Q: The target is a bacterial DNA-binding protein: MSIPESVFTRLSAELPPVVARAAVPRLLGGLISAGTLANEDSAGTGPAGRFYLGKKAAYEREALVAWLRDRLSASKKAKPGRREAA

The starting minibinder is: EEEEEEEEDEEEIKIIEKELKVDDEEQKEKIEKFLRIILPGISKEEFEEIFEPFVKLFKENREANKRYLERKKAKAAAKEAAKKQ

Modelled complex:
């Protein structure tokens, strides 16, 4: 069973407009760790538009939620690459 | 550009260290509290349906936290060695 879309809709409504990476685990109940975000950002696959407030990496709420939606939807597949030939 | 060197965020490192000490029961409680805030009135059946995908995420998050800490500790050791000269 996949994560319900209503979770992402509520996150868009409830999260602060700017979310520090260190705050993500607390704000999301541990759903995504700060280490996961840091590793994804380093690999170029993290939330779009990451910026810094001093030392602290930060994300716009909408970008974070979009990233979560894509990541959690793709995780249902054992190997996400494009399997379909067209 | 290939490698972004961000300043170390000591608060972030401490958060990750604490997360690695959280056991499965405590993690489940945190997720349930979160879901009840986000989806007030969520049924127990709905929670159970959502929880399976979260178990996979817990494993991935733990592994990512371990890798992140290893990298930060290695970078900190290298920085300290360079400062001492």
């Amino acid at each position: 069973m996949s994560i319900p879309e209503s979770v992402f809709t509520r996150l868009s409504a409830e999260l602060p407009p700017v979310v520090a990476r260190a705050a993500v685990p607390r704000l999301l109940g541990g759903l995504i760790s700060a280490g996961t975000l840091a590793n994804e950002d380093s690999a170029g696959t993290g939330p779009a538009g990451r910026f810094y407030l001093g030392k602290k990496a930060a994300y716009e709420r909408e970008a974070l939620v979009a990233w979560l939606r894509d990541r959690l939807s793709a995780s249902k597949k054992a190997k996400p690459g494009r399997r379909e030939a067209a | 550009e290939e490698e972004e060197e961000e300043e170390e965020d000591e608060e972030e490192i401490k958060i990750i260290e604490k997360e690695l000490k959280v056991d499965d029961e405590e993690q489940k409680e945190k997720i349930e509290k979160f879901l009840r805030i986000i989806l007030p009135g969520i049924s127990k059946e709905e929670f159970e349906e959502i929880f399976e995908p979260f178990v996979k995420l817990f494993k991935e998050n733990r592994e990512a936290n371990k890798r992140y800490l290893e990298r930060k500790k290695a970078k900190a050791a290298a920085k300290e060695a360079a400062k001492k000269q």

A: Every structure and binding effect here is predicted by computer, not measured.

Q: What do the binder edits Asp9Val, Ile50Glu and Phe54Met do?

A: The mutant ranks far worse than the start, with no reliable pose. Asp9 originally forms a salt bridge with target Lys56, while Ile50 and Phe54, in helix 3, pack against target Pro4, Ile3 and Leu31. Losing the bridge or putting charge on that nonpolar patch could be responsible.

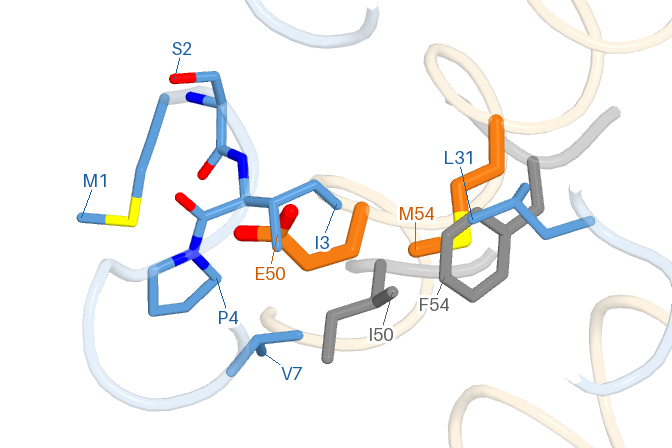
Ile50Glu and Phe54Met near target Ile3, Pro4 and Leu31, with old side chains gray, new ones orange and target residues blue. Dashes in these pictures mark polar contacts in a single prediction; a bond that most other predictions lack is treated as absent in the text.

Q: And Phe58Tyr, Arg67Pro and Tyr68Phe, in helix 3?

A: These are predicted to improve binding, making this the incumbent. Tyr68 lies against target Gly35 and Ala38, whereas Phe68, lacking the hydroxyl, covers Ala38, Asn39 and Ser42. Positions 58 and 67 contribute little contact. Binder Glu19 also gains hydrogen bonds to target Ser33 and the Gly35 backbone, so a shifted fit may help.

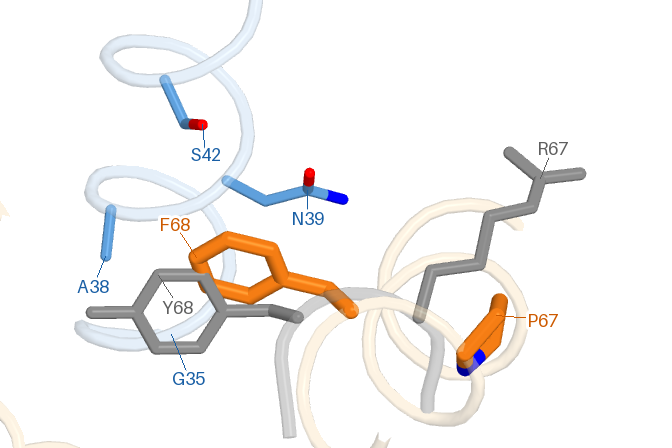
Tyr68Phe and Arg67Pro near target Ala38, Asn39 and Ser42, with the old binder overlaid on the new pose.

Q: What about Ile37Arg and Pro53Ile?

A: Predicted affinity increases, and both carry forward. In helix 2, Ile37 only grazes target Arg10, while Arg37 forms a salt bridge with target Glu14. Ile53 keeps proline's contact with target Ile3 and may suit helix 3 better. Either edit could matter.

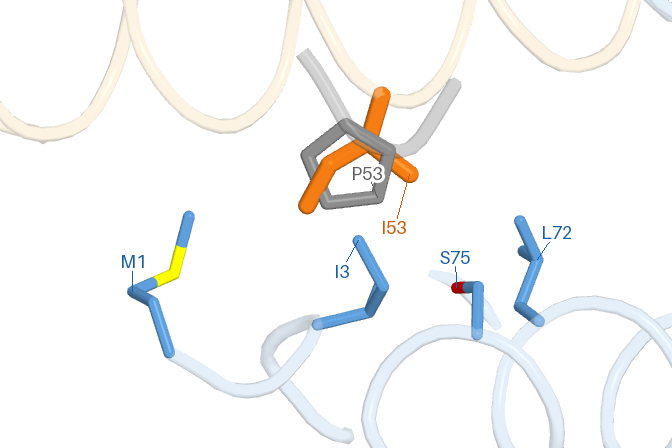
Pro53Ile beside target Met1 and Ile3.

Q: Asp24Val and Lys30Gln, in helix 2?

A: The mutant scores above the incumbent and replaces it. The contacts don't explain why: position 24 has no lasting target contact, and either residue at 30 merely brushes target Gly29.

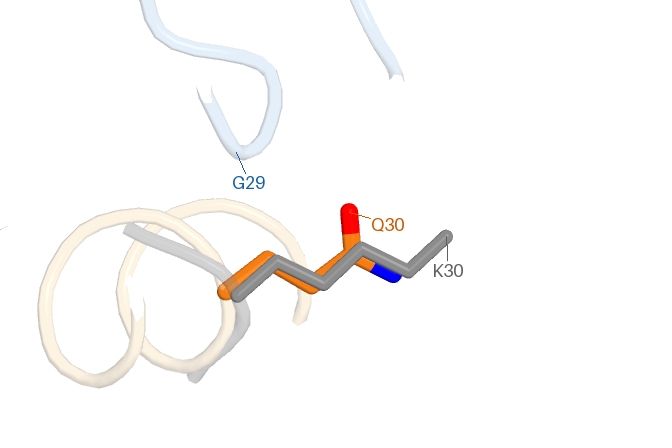
Lys30Gln near target Gly29.

Q: How do Arg37Ala, Leu39Met and Glu80Arg fare?

A: They rank about level, so the incumbent stays. Ala37 gives up the bridge to target Glu14, suggesting it is dispensable. Met39, in a loop, packs against target Pro4 and Val7 as leucine does, and position 80 stays off the interface.

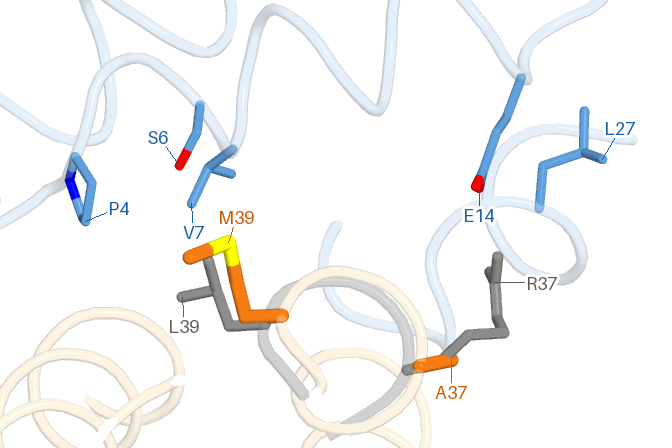
Leu39Met and Arg37Ala near target Pro4, Val7 and Glu14.

Q: Next, Phe54Tyr, Leu57Val and Asn61Tyr, along helix 3?

A: They are predicted to destabilize the complex severely, leaving no dependable pose. In the incumbent, Phe54 meets target Leu31 and Leu72, Leu57 meets target Arg71 and Leu72, and Asn61 meets target Thr36. A buried hydroxyl, a shortened side chain or a bulky ring might each spoil this fit.

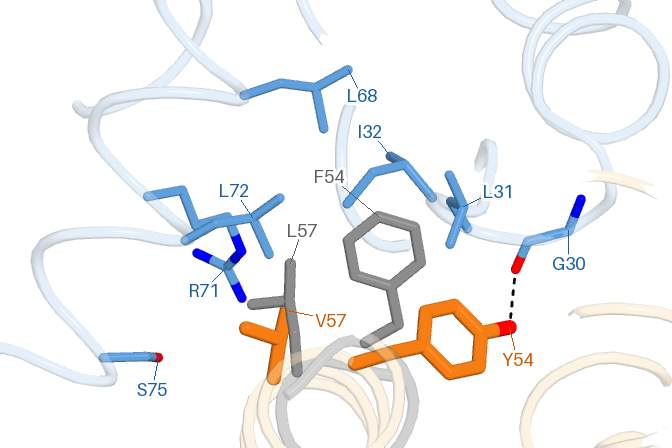
Leu57Val and Phe54Tyr near target Leu31, Arg71 and Leu72.

Q: What happens with Gln27Leu, Ile53Trp and Asn61Asp?

A: Predicted affinity decreases sharply despite new contacts. Trp53 trades target Met1 for Leu72 and Ser75 through Lys77, and Asp61 forms a salt bridge with target Arg71. However, Leu27 loses glutamine's hydrogen bond to the target's Gly29 backbone, and binder Glu19 loses its bond to target Ser33. The additions may displace a better arrangement.

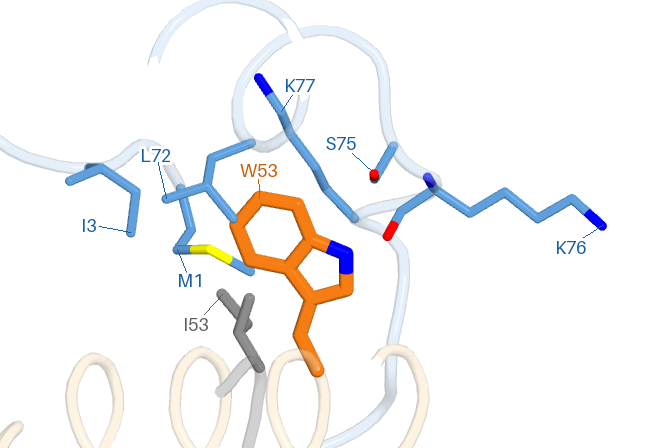
Ile53Trp among target Ile3, Leu72, Ser75, Lys76 and Lys77.

Q: And Glu12Leu, Ile15Thr and Glu32Arg?

A: This mutant ranks better and becomes the incumbent. In helix 1, position 12 exchanges a salt bridge with target Arg21 for packing against target Ala38, plausibly a good partner for leucine. Position 15 still only skims target Ala34, and 32 has no stable contact. No edit can be credited alone.

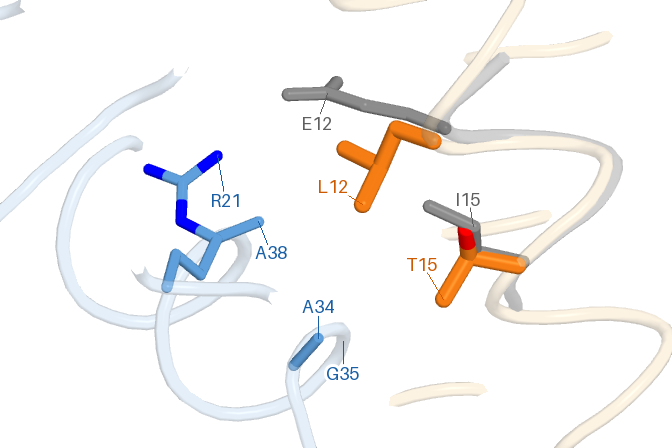
Glu12Leu and Ile15Thr near target Arg21, Ala34 and Ala38.

Q: What of Glu7Gln, Glu19Leu, Gln30Met and Arg71Met?

A: The set scores far below the incumbent, and its pose is uncertain. Glu7 loses the charge that pairs with target Lys55. Leucine's side chain cannot replace Glu19's hydrogen bonds to target Ser33 and the Ala34 and Gly35 backbone. These seem likelier causes than positions 30 and 71, which make only glancing contact.

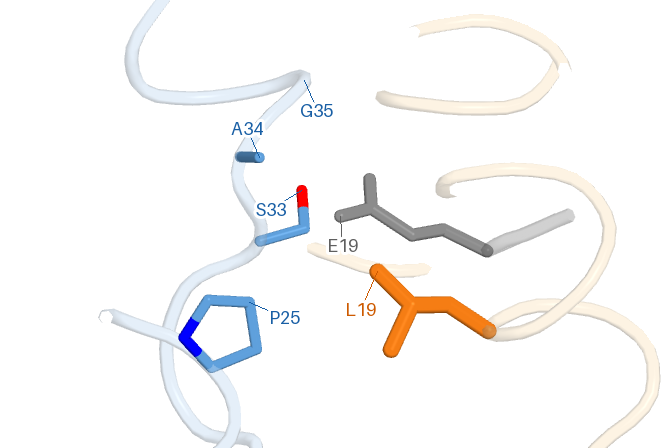
Glu19Leu near target Ser33, Ala34 and Gly35.

Q: Gln27His and Ile31Thr, in helix 2?

A: They are predicted to impair binding greatly. His27 gains packing against target Gly30, but Ile31's contact with target Leu31 disappears, and threonine scarcely reaches target Gly29. A smaller, polar side chain probably serves that nonpolar spot poorly.

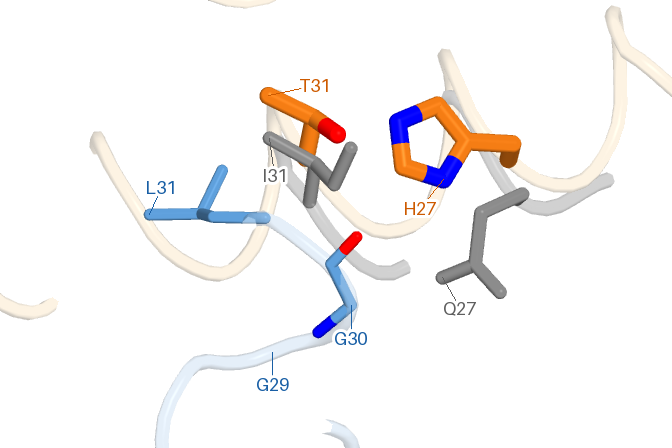
Ile31Thr and Gln27His near target Gly29, Gly30 and Leu31.

Q: How about Glu4Asp, Phe34Trp and Leu39Pro?

A: The mutant ranks far worse, with no trustworthy pose. Phe34 nestles among target Leu11, Glu14, Leu28, Gly29 and Leu31, where tryptophan may be too large. Proline could distort the loop that holds Leu39 against target Val7 and Arg10. Glu4 hardly reaches target Tyr52, making it a weaker suspect.

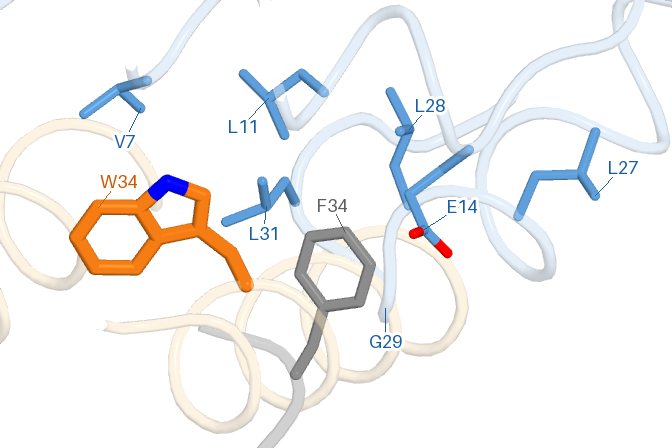
Phe34Trp near target Leu11, Leu28 and Leu31, with the mutant overlaid on the earlier pose.

Q: And Glu1Ser, Lys18Arg, Glu29Arg and Lys84Ala?

A: These are predicted to stabilize the complex, and all carry forward. None of the positions holds a target contact before or after, so the interface offers no explanation.

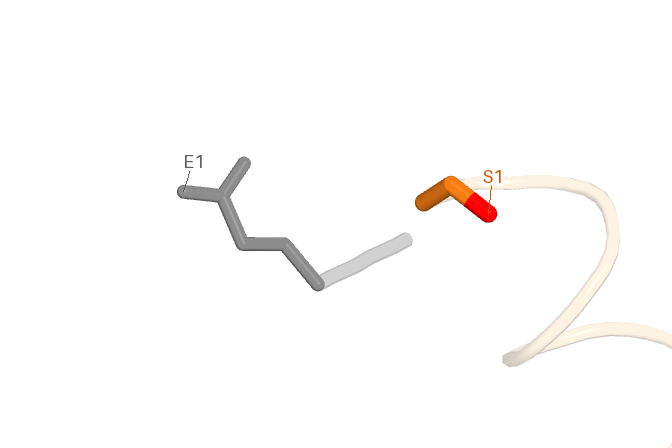
Glu1Ser, with no target residue close enough to draw.

Q: What do Lys28Ile and Arg62His do?

A: Predicted affinity is essentially unchanged, and the incumbent stands. Neither position engages the target. Small gains elsewhere, including binder Gln27 bonding to the target's Gly29 backbone, bring no evident benefit.

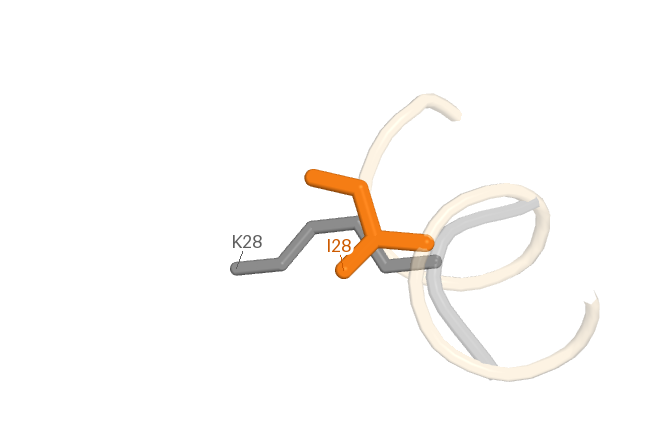
Lys28Ile, with no target residue in range.

Q: Leu39Met with Lys56Ala?

A: The pair scores about even with the incumbent and is not kept. Met39 retains target Val7 but loses Arg10, while binder position 56 stays clear of the target. Methionine again appears tolerated in this loop.

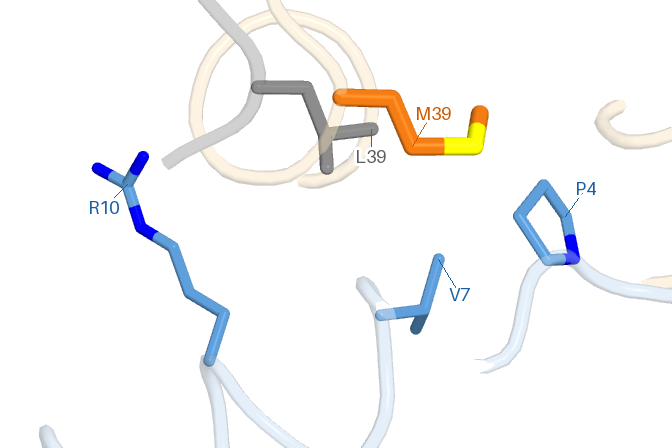
Leu39Met near target Pro4, Val7 and Arg10.

Q: And Leu35Ala with Lys59Leu?

A: The ranking hardly moves, so the incumbent remains. Ala35 loses leucine's faint contact with target Leu31, and position 59 has none either way. Neighboring contacts shuffle, but Leu35 seems peripheral to binding.

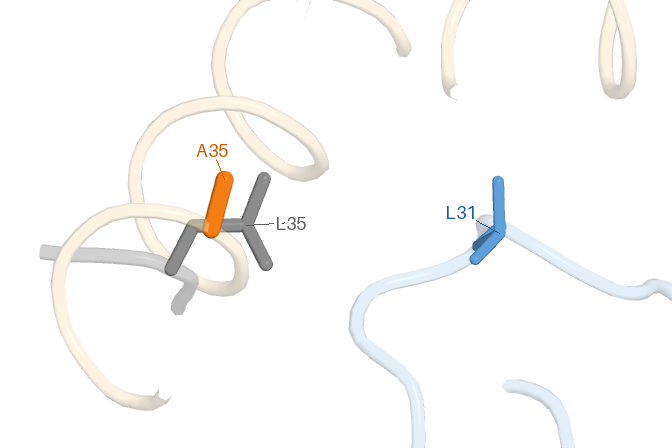
Leu35Ala near target Leu31.

Q: What about Asp9Leu, Glu25Ala and Arg62His?

A: Predicted affinity decreases steeply, and no convincing pose emerges. None of these positions has a persistent target contact in the incumbent, so the cause is unclear. Arg62His is tolerated alongside Lys28Ile, which points toward the other edits. Both mutants that make Asp9 nonpolar fare badly, though neither isolates it.

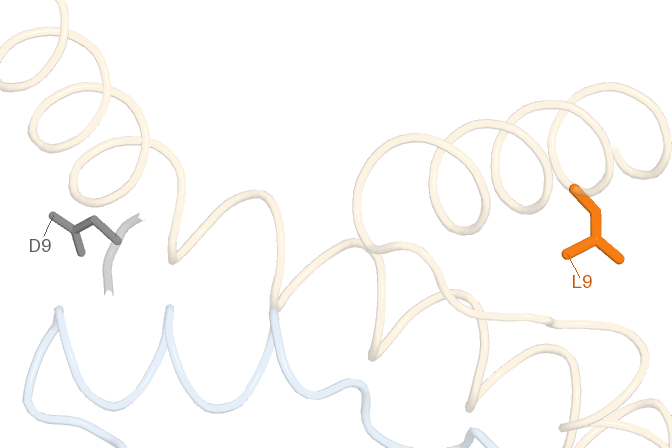
Asp9Leu, with the mutant overlaid on the earlier pose and no target residue close enough to draw.

Q: Which design ranks best overall?

A: The incumbent that adds Glu1Ser, Lys18Arg, Glu29Arg and Lys84Ala ranks far better than the start, with a confidently predicted interface: SEEEEEEEDEELIKTIERELKVDVEEQKRQIRKFLRRILPGISKEEFEEIFEIFVKLYKENREANKPFLERKKAKAAAKEAAKAQ

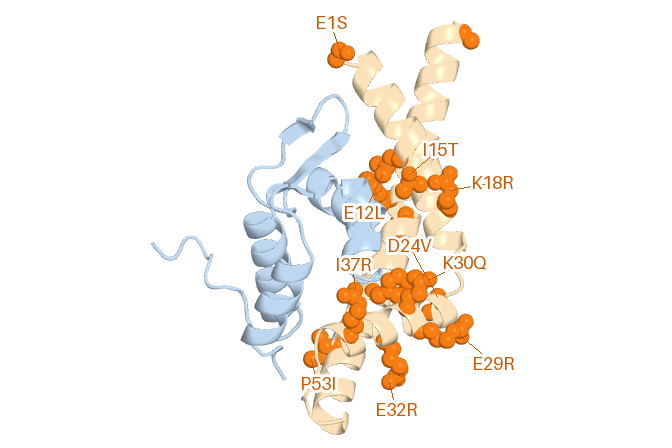
The final complex, with the target pale blue, the binder pale orange and side chains differing from the start as orange spheres.

Q: What does this target want from a binder?

A: The predictions favor a closely fitted nonpolar core. Binder Ile31, Phe34, Ile38 and Leu39 cover target Val7, Leu11, Leu28 and Leu31, with methionine also acceptable at 39. Binder Ile50, Ile53, Phe54 and Leu57 cover the target's N-terminus, Leu31 and Leu72. Nearby, binder Leu12 and Phe68 share target Ala38.

They also favor polar partners around target Ser33 through Asn39, supplied by binder Glu19, Asn61 and Asn65, and an acidic Glu7 opposite target Lys55. Binder Arg37's salt bridge appears optional.

Because edits come in groups, the cautions are inferences: avoid larger rings at binder positions 34, 53 and 61, added polarity at 31, 50 and 54, proline at 39, and nonpolar replacements for Asp9 or Glu19.